The binder covers a face of the septum site-determining protein MinC, from Pseudomonadota, where largely hydrophobic β-strands are bordered by loops offering acidic side chains and exposed backbone. Nothing here has been measured: structures and outcomes alike come from a model that predicts structure.

MinC sequence used: HSGIICNRAPVRSGQVIFAERGDLTVIGSVSSGAELIASGNIHVYGTLRGRAIAGAHGDESARIFCLRQEAELLAIAGVYRTSESIGDTLRGQSLQVFLKDNGLHLEALA

Starting design, a 75-residue minibinder: MEEYSKEEMLEIAKNGYIERARRKGATDEELEELYELAEKVIEEAKKEGLSAASAILALQQAFNRVYRKAMEKRQ

Predicted complex (target, then binder):
């Protein structure tokens, strides 16, 4: 049974939200310094700052979705990229994040 | 009323990875190696004061390195 978290307020710095057995959905923005961790997919209907880790048990098929990408770190099943590696080109865009060719790829949804 | 502690989150992530390895056909010996590796990584993460995300990422990276070595040996 997937876990769904419906936030009507931002996920704040210092908070860790952990979806042990499934997907994590956040309806809202995620602050710098906040951490999202899910065994399955992560869906952020808002601005994703902070850190997001999907596929936390090693599921390489997990994806991260957000409306605006401003993350410090994105990871899927132990493969990660930081804001420095992602660069500015995709900042602020609606994205999906997934593993391909042993790397973390970000692709615009629009 | 209690959320997961950092230690609980690491334990859950460790067990999930090991169970996934079992489903993929890891031997009992391989599972024991993964378990021992996980304990060392968790202890190091505690000593360094890593955040929950950083500690879980470190655990995942350690496990991935073991799997990479195993895949190379099957050549």
């Amino acid at each position: 049974h997937s876990g769904i978290i419906c936030n009507r307020a931002p996920v704040r710095s210092g908070q860790v939200i952990f979806a042990e057995r499934g997907d994590l959905t956040v309806i809202g923005s995620v602050s710098s310094g906040a951490e999202l961790i899910a065994s399955g997919n992560i869906h952020v209907y808002g601005t994703l700052r902070g850190r997001a880790i999907a596929g936390a048990h090693g599921d390489e098929s997990a994806r991260i979705f957000c409306l605006r990408q401003e993350a410090e770190l994105l990871a899927i099943a132990g493969v990660y990229r930081t804001s420095e590696s992602i660069g500015d080109t995709l900042r602020g865009q609606s994205l999906q994040v997934f593993l391909k060719d042993n790397g973390l790829h970000l692709e615009a949804l629009a | 009323m209690e959320e997961y502690s950092k230690e609980e989150m690491l334990e859950i992530a460790k067990n999930g990875y090991i169970e996934r390895a079992r489903r993929k056909g890891a031997t009992d010996e391989e599972l024991e190696e993964l378990y021992e590796l996980a304990e060392k990584v968790i202890e190091e993460a505690k000593k360094e004061g890593l955040s929950a995300a950083s500690a879980i990422l470190a655990l995942q990276q350690a496990f991935n390195r073991v799997y990479r070595k195993a895949m190379e040996k099957r050549q």

The binder's helix 1 runs from target V16 and F18 to the loop around target G58. Helix 3 crosses target E35, I37, I53 and Y80 and reaches the loop at target A77 and G78. Residues not marked as the target's or MinC's belong to the binder.

Trial 1 combines M9I, A26L and A52P. M9 rests on target V16 and F18, A52 on target V16, and A26 has no lasting contact. Predicted affinity falls. I9 keeps only target F18, P52 stays on target V16, and Q61 leaves target Y80. Proline, lacking an amide hydrogen, may suit the start of helix 3 poorly here, but its effect is not isolated.

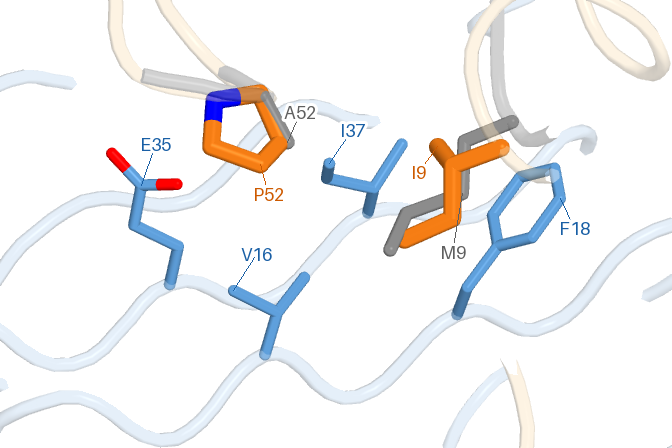
A52P and M9I near target V16, F18, E35 and I37, with old side chains gray, new ones orange and target residues blue. Throughout, dashed lines are the polar contacts of just the one model drawn; the text follows the consensus of the predictions, so the two can differ.

Trial 2 returns to the starting design with M1N, M9I and I12R. M1 has no settled partner, M9 touches target V16 and F18, and I12 lies against target F18 and E20. Predicted binding is stronger, making this the running best. I9 and R12 preserve the packing, and R12 adds a salt bridge to target E20, which loses its hydrogen bond with Y4. Pairing that carboxylate with a positive charge plausibly contributes.

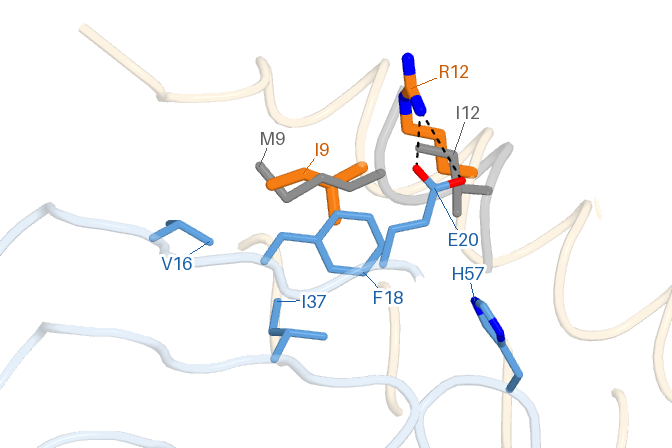
I12R and M9I beside target V16, F18 and E20.

Trial 3 makes R12Q, R20K and A52V. R12 pairs with target E20, R20 holds target G58 and D59, and A52 touches target V16 while its backbone hydrogen-bonds to target E35. The set is predicted to destabilize the complex greatly. Q12 has no salt bridge and K20 lets go of target D59. Those losses may outweigh V52 reaching target I37 and Y4 regaining its hydrogen bond, though the branched valine could itself be a burden.

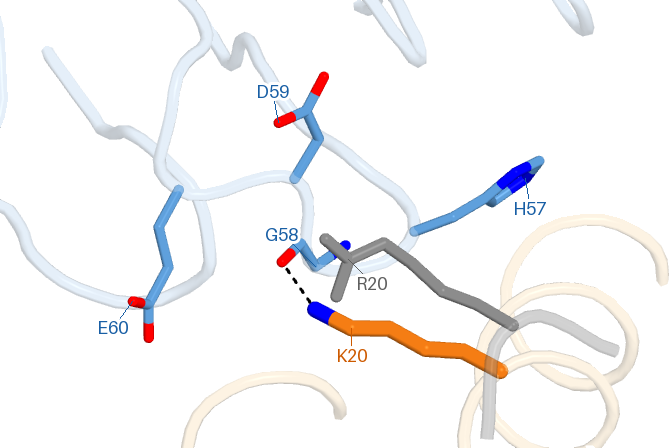
R20K at the target loop from H57 to E60.

Trial 4 puts I56Y and Q60F into helix 3. I56 sits on target I37 and I53, while Q60 hydrogen-bonds to the backbone of target G55, A56 and G78. The result is far inferior by the score. The binder cannot be placed reliably, so there are no new contacts to read. Crowding by tyrosine and phenylalanine's lack of hydrogen-bonding groups are both possible causes.

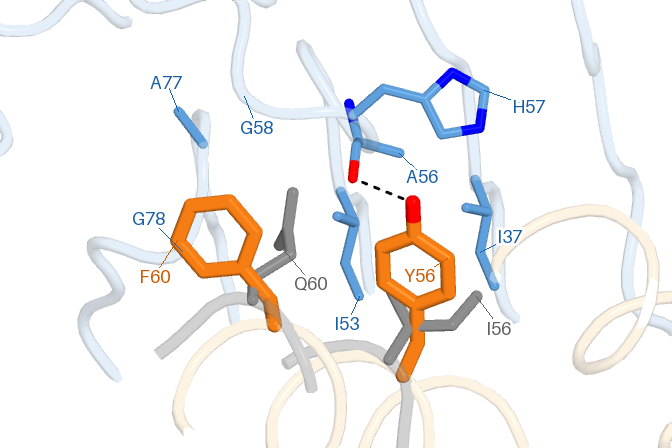
Q60F and I56Y with target I37, I53, A56 and G78.

In trial 5, S51T alters a loop serine that hydrogen-bonds to target E35. Predicted affinity is essentially unchanged, and the serine stays. T51 keeps the bond and adds packing against the same glutamate, suggesting that the shared hydroxyl matters more than the extra methyl group.

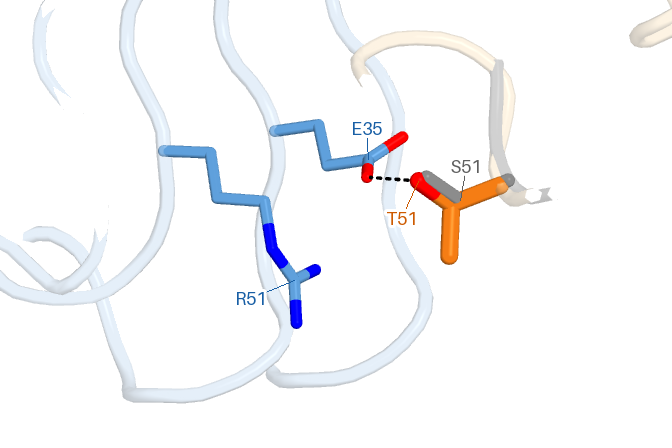
S51T next to target E35 and R51.

Trial 6, A52G, removes the methyl group that meets target V16. Predicted binding is weaker. G52 only grazes target E35 and I37, without the former packing or backbone hydrogen bond. Glycine's flexibility probably loosens the start of helix 3 as well.

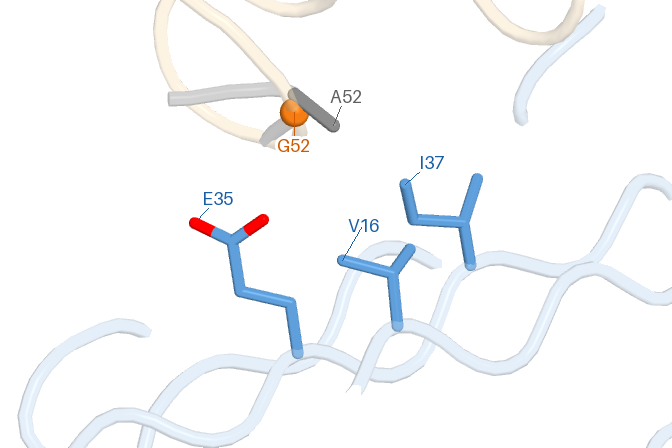
A52G among target V16, E35 and I37.

Trial 7 enlarges the same alanine, still against target V16 and E35, with A52Y. Predicted affinity falls sharply. Y52 retains both the packing and the backbone hydrogen bond, so the contacts do not explain the drop. There may simply be too little room for a ring.

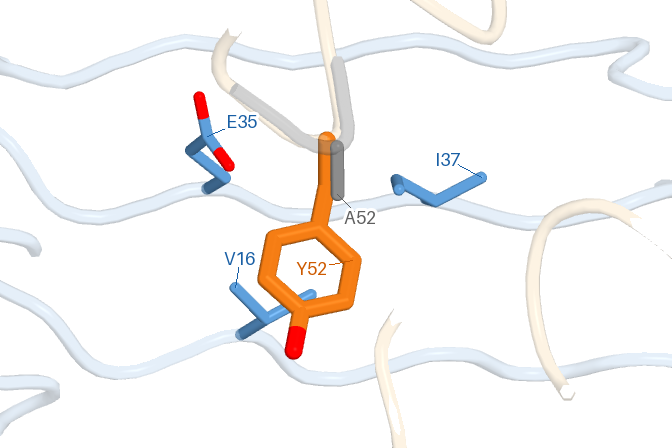
A52Y with target V16, E35 and I37 around it.

Trial 8 makes I9F on helix 1, where isoleucine covers target V16 and F18. This mutation is predicted to destabilize the complex severely, and no trustworthy arrangement of the chains emerges. Since methionine and isoleucine both fit here, the patch seems to accept aliphatic chains more readily than a rigid aromatic ring.

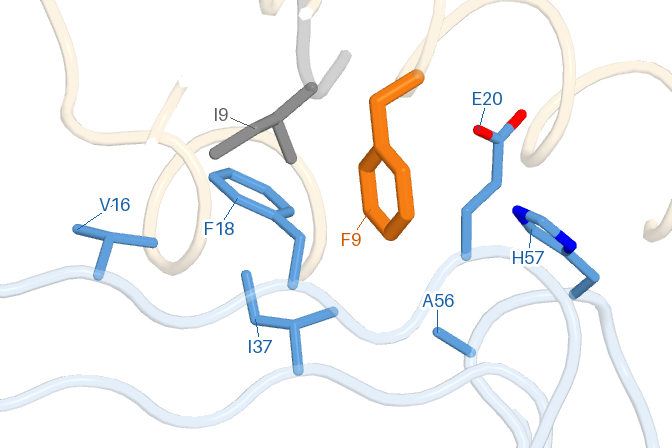
I9F facing target V16, F18 and their neighbors.

Trial 9 is F63L, at a helix 3 position with no persistent contact with MinC. Predicted affinity rises, and L63 joins the running best. The leucine makes no regular target contact either, and Q60 actually loses its hydrogen bonds to target G55 and G78 and its packing on target A56. The interface offers no explanation; better packing within the binder is one guess.

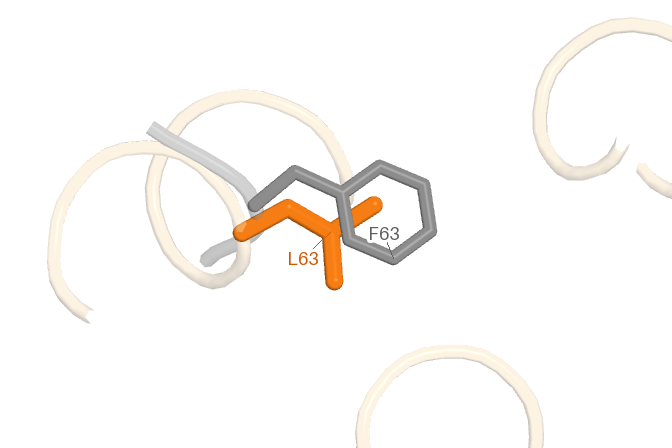
F63L, with no target residue near enough to draw.

Trial 10 brings together G16A, S51Y and L57N. G16 brushes target H57, S51 hydrogen-bonds to target E35, and L57 lies over target G78 and Y80. Predicted binding is much weaker. A16 now rests on target H57, Y51 trades the hydrogen bond for packing against target E35 and R51, and N57 keeps only target Y80. A52 and I56 also slip off target V16 and I53, respectively. Losing that bond and putting an amide on a hydrophobic surface could both be costly.

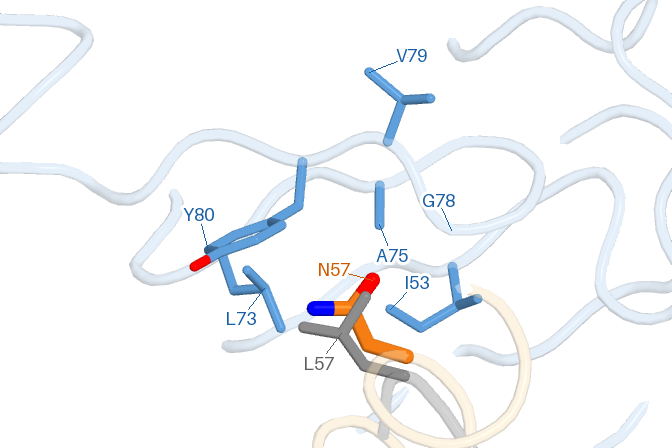
L57N over target I53, L73, G78 and Y80.

Trial 11 pairs R12Y with L57M, replacing the arginine bridged to target E20 and the leucine on target G78 and Y80. By the score, the pair is greatly inferior. Y12 keeps its packing and gains a backbone hydrogen bond to target H57, and M57 extends onto target I53 and A75. The salt bridge is gone, however, along with A52's bond to target E35 and I56's contact with target I53. The added contacts apparently cannot compensate.

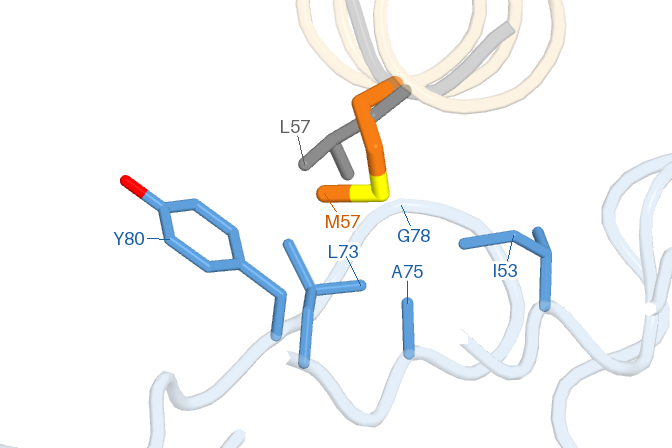
L57M near target I53, A75, G78 and Y80.

Trial 12 tests Q60A. In the running best, this glutamine hydrogen-bonds to the backbone of target A56 and leans on target G78. Predicted affinity falls. A60 scarcely reaches target A77 and G78, and R20 leaves target D59, although Q61 picks up a bond to target G78. Position 60 appears to need enough length and polarity to engage the loop backbone.

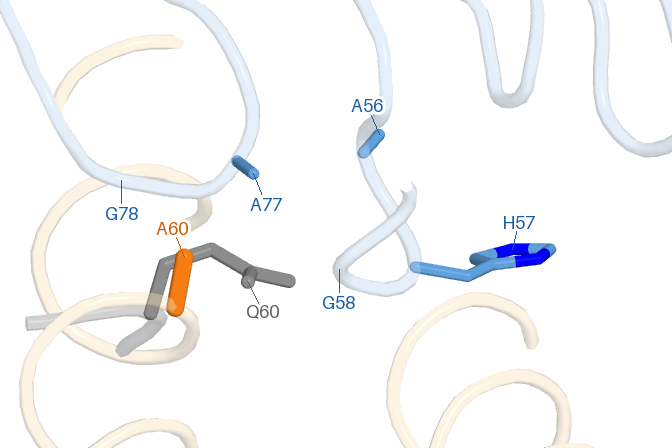
Q60A between target A56, A77 and G78.

Trial 13 combines S5T, R20K and Q60A. S5 has no regular target partner, R20 contacts target G58 and D59, and Q60 contacts target A56 and G78. Together they are predicted to destabilize the complex strongly. K20 hydrogen-bonds to the backbone of target H57 and G58 but loses the packing, A60 hardly makes contact, and I56 leaves target I53. The drop exceeds that of Q60A alone, so lysine may add a cost, although T5 cannot be excluded.

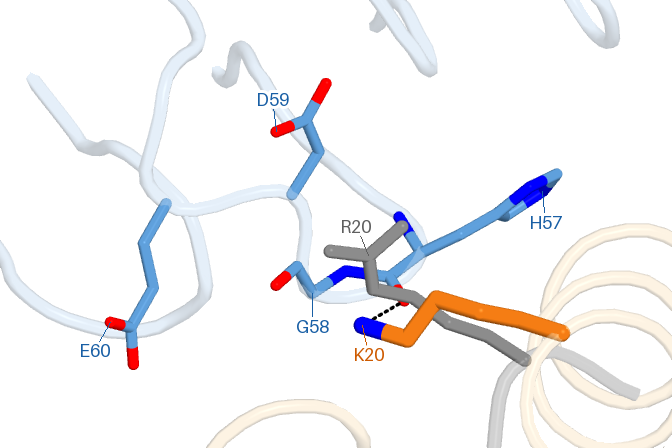
R20K alongside target H57, G58, D59 and E60.

Trial 14 makes Y17T and A53M. Y17 now only skims target H57, while A53 nestles against target E35, R51 and I53, with a backbone hydrogen bond to the glutamate. Predicted binding is far weaker. T17 settles on target H57, L57 gains target I53, and M53 keeps the alanine's neighbors. Yet binder positions 51, 52 and 53 all lose their hydrogen bonds to target E35, perhaps because the longer methionine lifts this end of the helix.

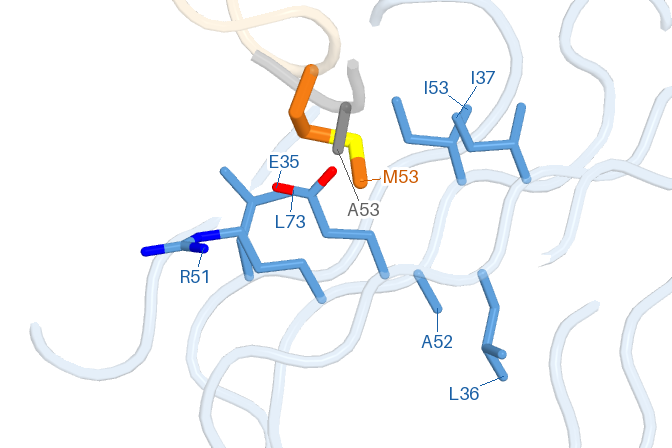
A53M against target E35, R51 and I53.

Trial 15 joins R20K and Q60A with Q61N. R20 lies on target G58 and D59, Q60 on target A56 and G78, and Q61 on target Y80. Predicted affinity falls steeply. K20 finds a salt bridge with target E60, and Y4 and Y17 gain hydrogen bonds, but A60 is almost out of reach and N61 has no stable contact. Shortening both glutamines probably costs helix 3 more than those gains repay.

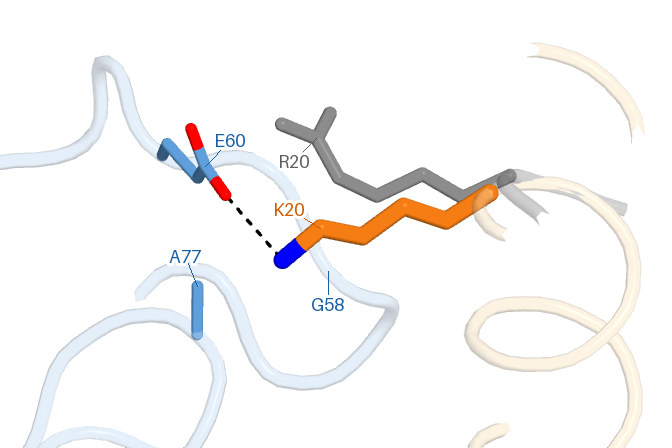
R20K near target G58, E60 and A77, with the old binder laid onto the new pose.

Trial 16 introduces A13V and Q60H. A13 makes only glancing contact with target H57, and Q60 bonds to target A56 and touches target G78. This design is superior by the score and becomes the running best. V13 packs against target F18 and A56, while H60 hydrogen-bonds to the backbone of target A56 and G78 and also contacts target A77. L57 gains target L73 and Q61 bonds to target G78, though R20 leaves target D59. Filling a hydrophobic gap and bridging the two loops may both help, and their shares cannot be separated.

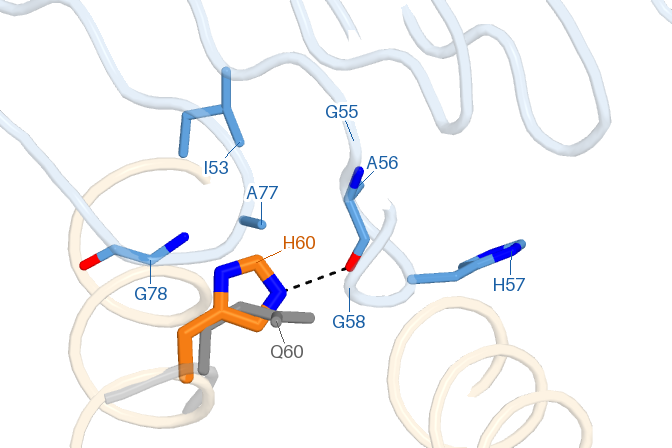
Q60H amid target G55, A56, A77 and G78.

Trial 17 tries R20K alone. The arginine lies along target H57 and G58 and hydrogen-bonds to the latter's backbone. The swap is predicted to destabilize the complex. K20 barely reaches either residue. With charge conserved, arginine's length and flat guanidinium group seem to be what suits this loop.

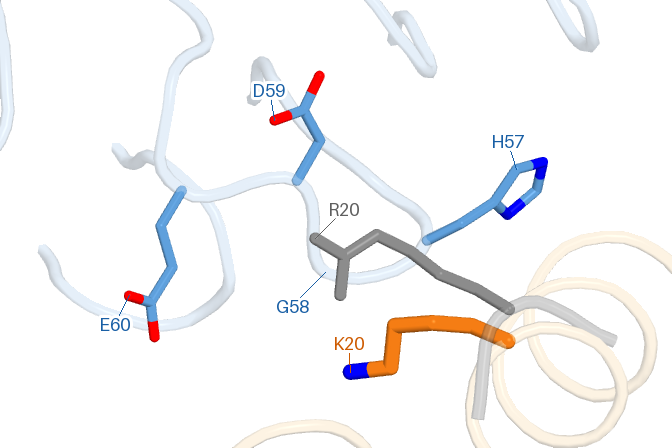
R20K by target H57, G58 and adjoining loop residues.

Trial 18 combines Y4K and A52W. Y4 rests on target F18, and the backbone of A52 bonds to target E35. Predicted binding is very much weaker, and the binder's placement becomes uncertain. Tryptophan being too bulky would agree with A52Y, but removing the tyrosine from target F18 may also count.

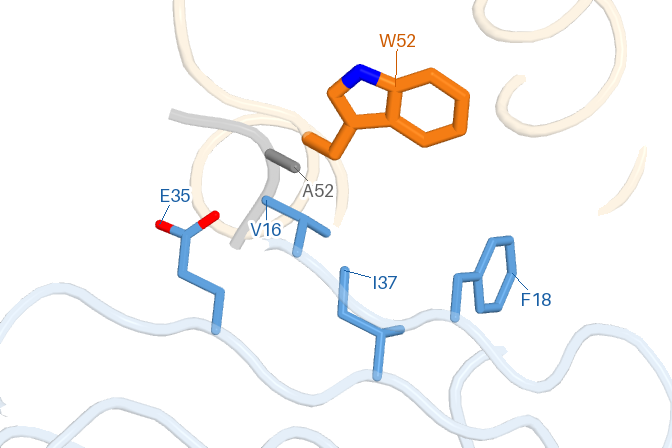
A52W near target V16, F18, E35 and I37.

The overall best is the design from trial 16, carrying M1N, M9I, I12R, A13V, Q60H and F63L. It is far superior to the start by the score, and its confidently modelled interface also includes a salt bridge from R68 to target E60.

Final sequence: NEEYSKEEILERVKNGYIERARRKGATDEELEELYELAEKVIEEAKKEGLSAASAILALHQALNRVYRKAMEKRQ

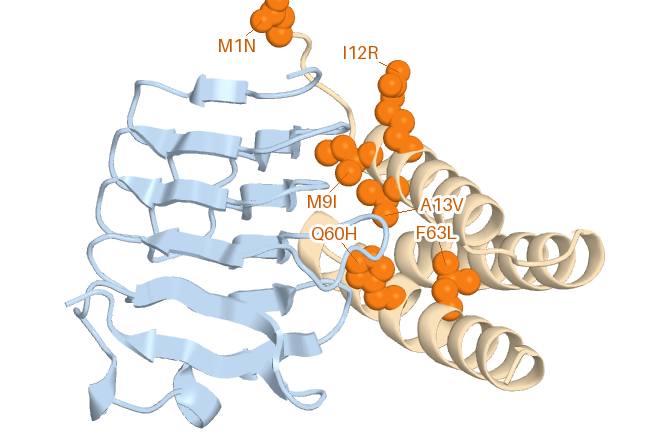
The whole final complex, with MinC pale blue, the binder pale orange and side chains that differ from the start as orange spheres.

The predictions favor a binder that covers MinC's strands with moderately sized aliphatic side chains: I9 and V13 around target F18, I56 on target I37 and I53, and L57 on target L73 and Y80. At the start of helix 3 they favor a close approach to target E35, with serine or threonine at binder position 51 and alanines at 52 and 53. Along the loops, the preferred design has R12 opposite target E20, R20 beside target G58, and a hydrogen-bonding side chain at 60, histidine in the best case, with Q61 and N64 also engaging target backbone.

Single mutations argue against phenylalanine at binder position 9, lysine at 20, glycine or tyrosine at 52, and alanine at 60. Combined mutations suggest, less firmly, keeping the charge at 12 and avoiding bulky replacements at 51, 53 and 56 or a small polar residue at 57. In these models, extra contacts seldom pay when they come at the expense of the salt bridge to target E20 or the hydrogen bonds to target E35.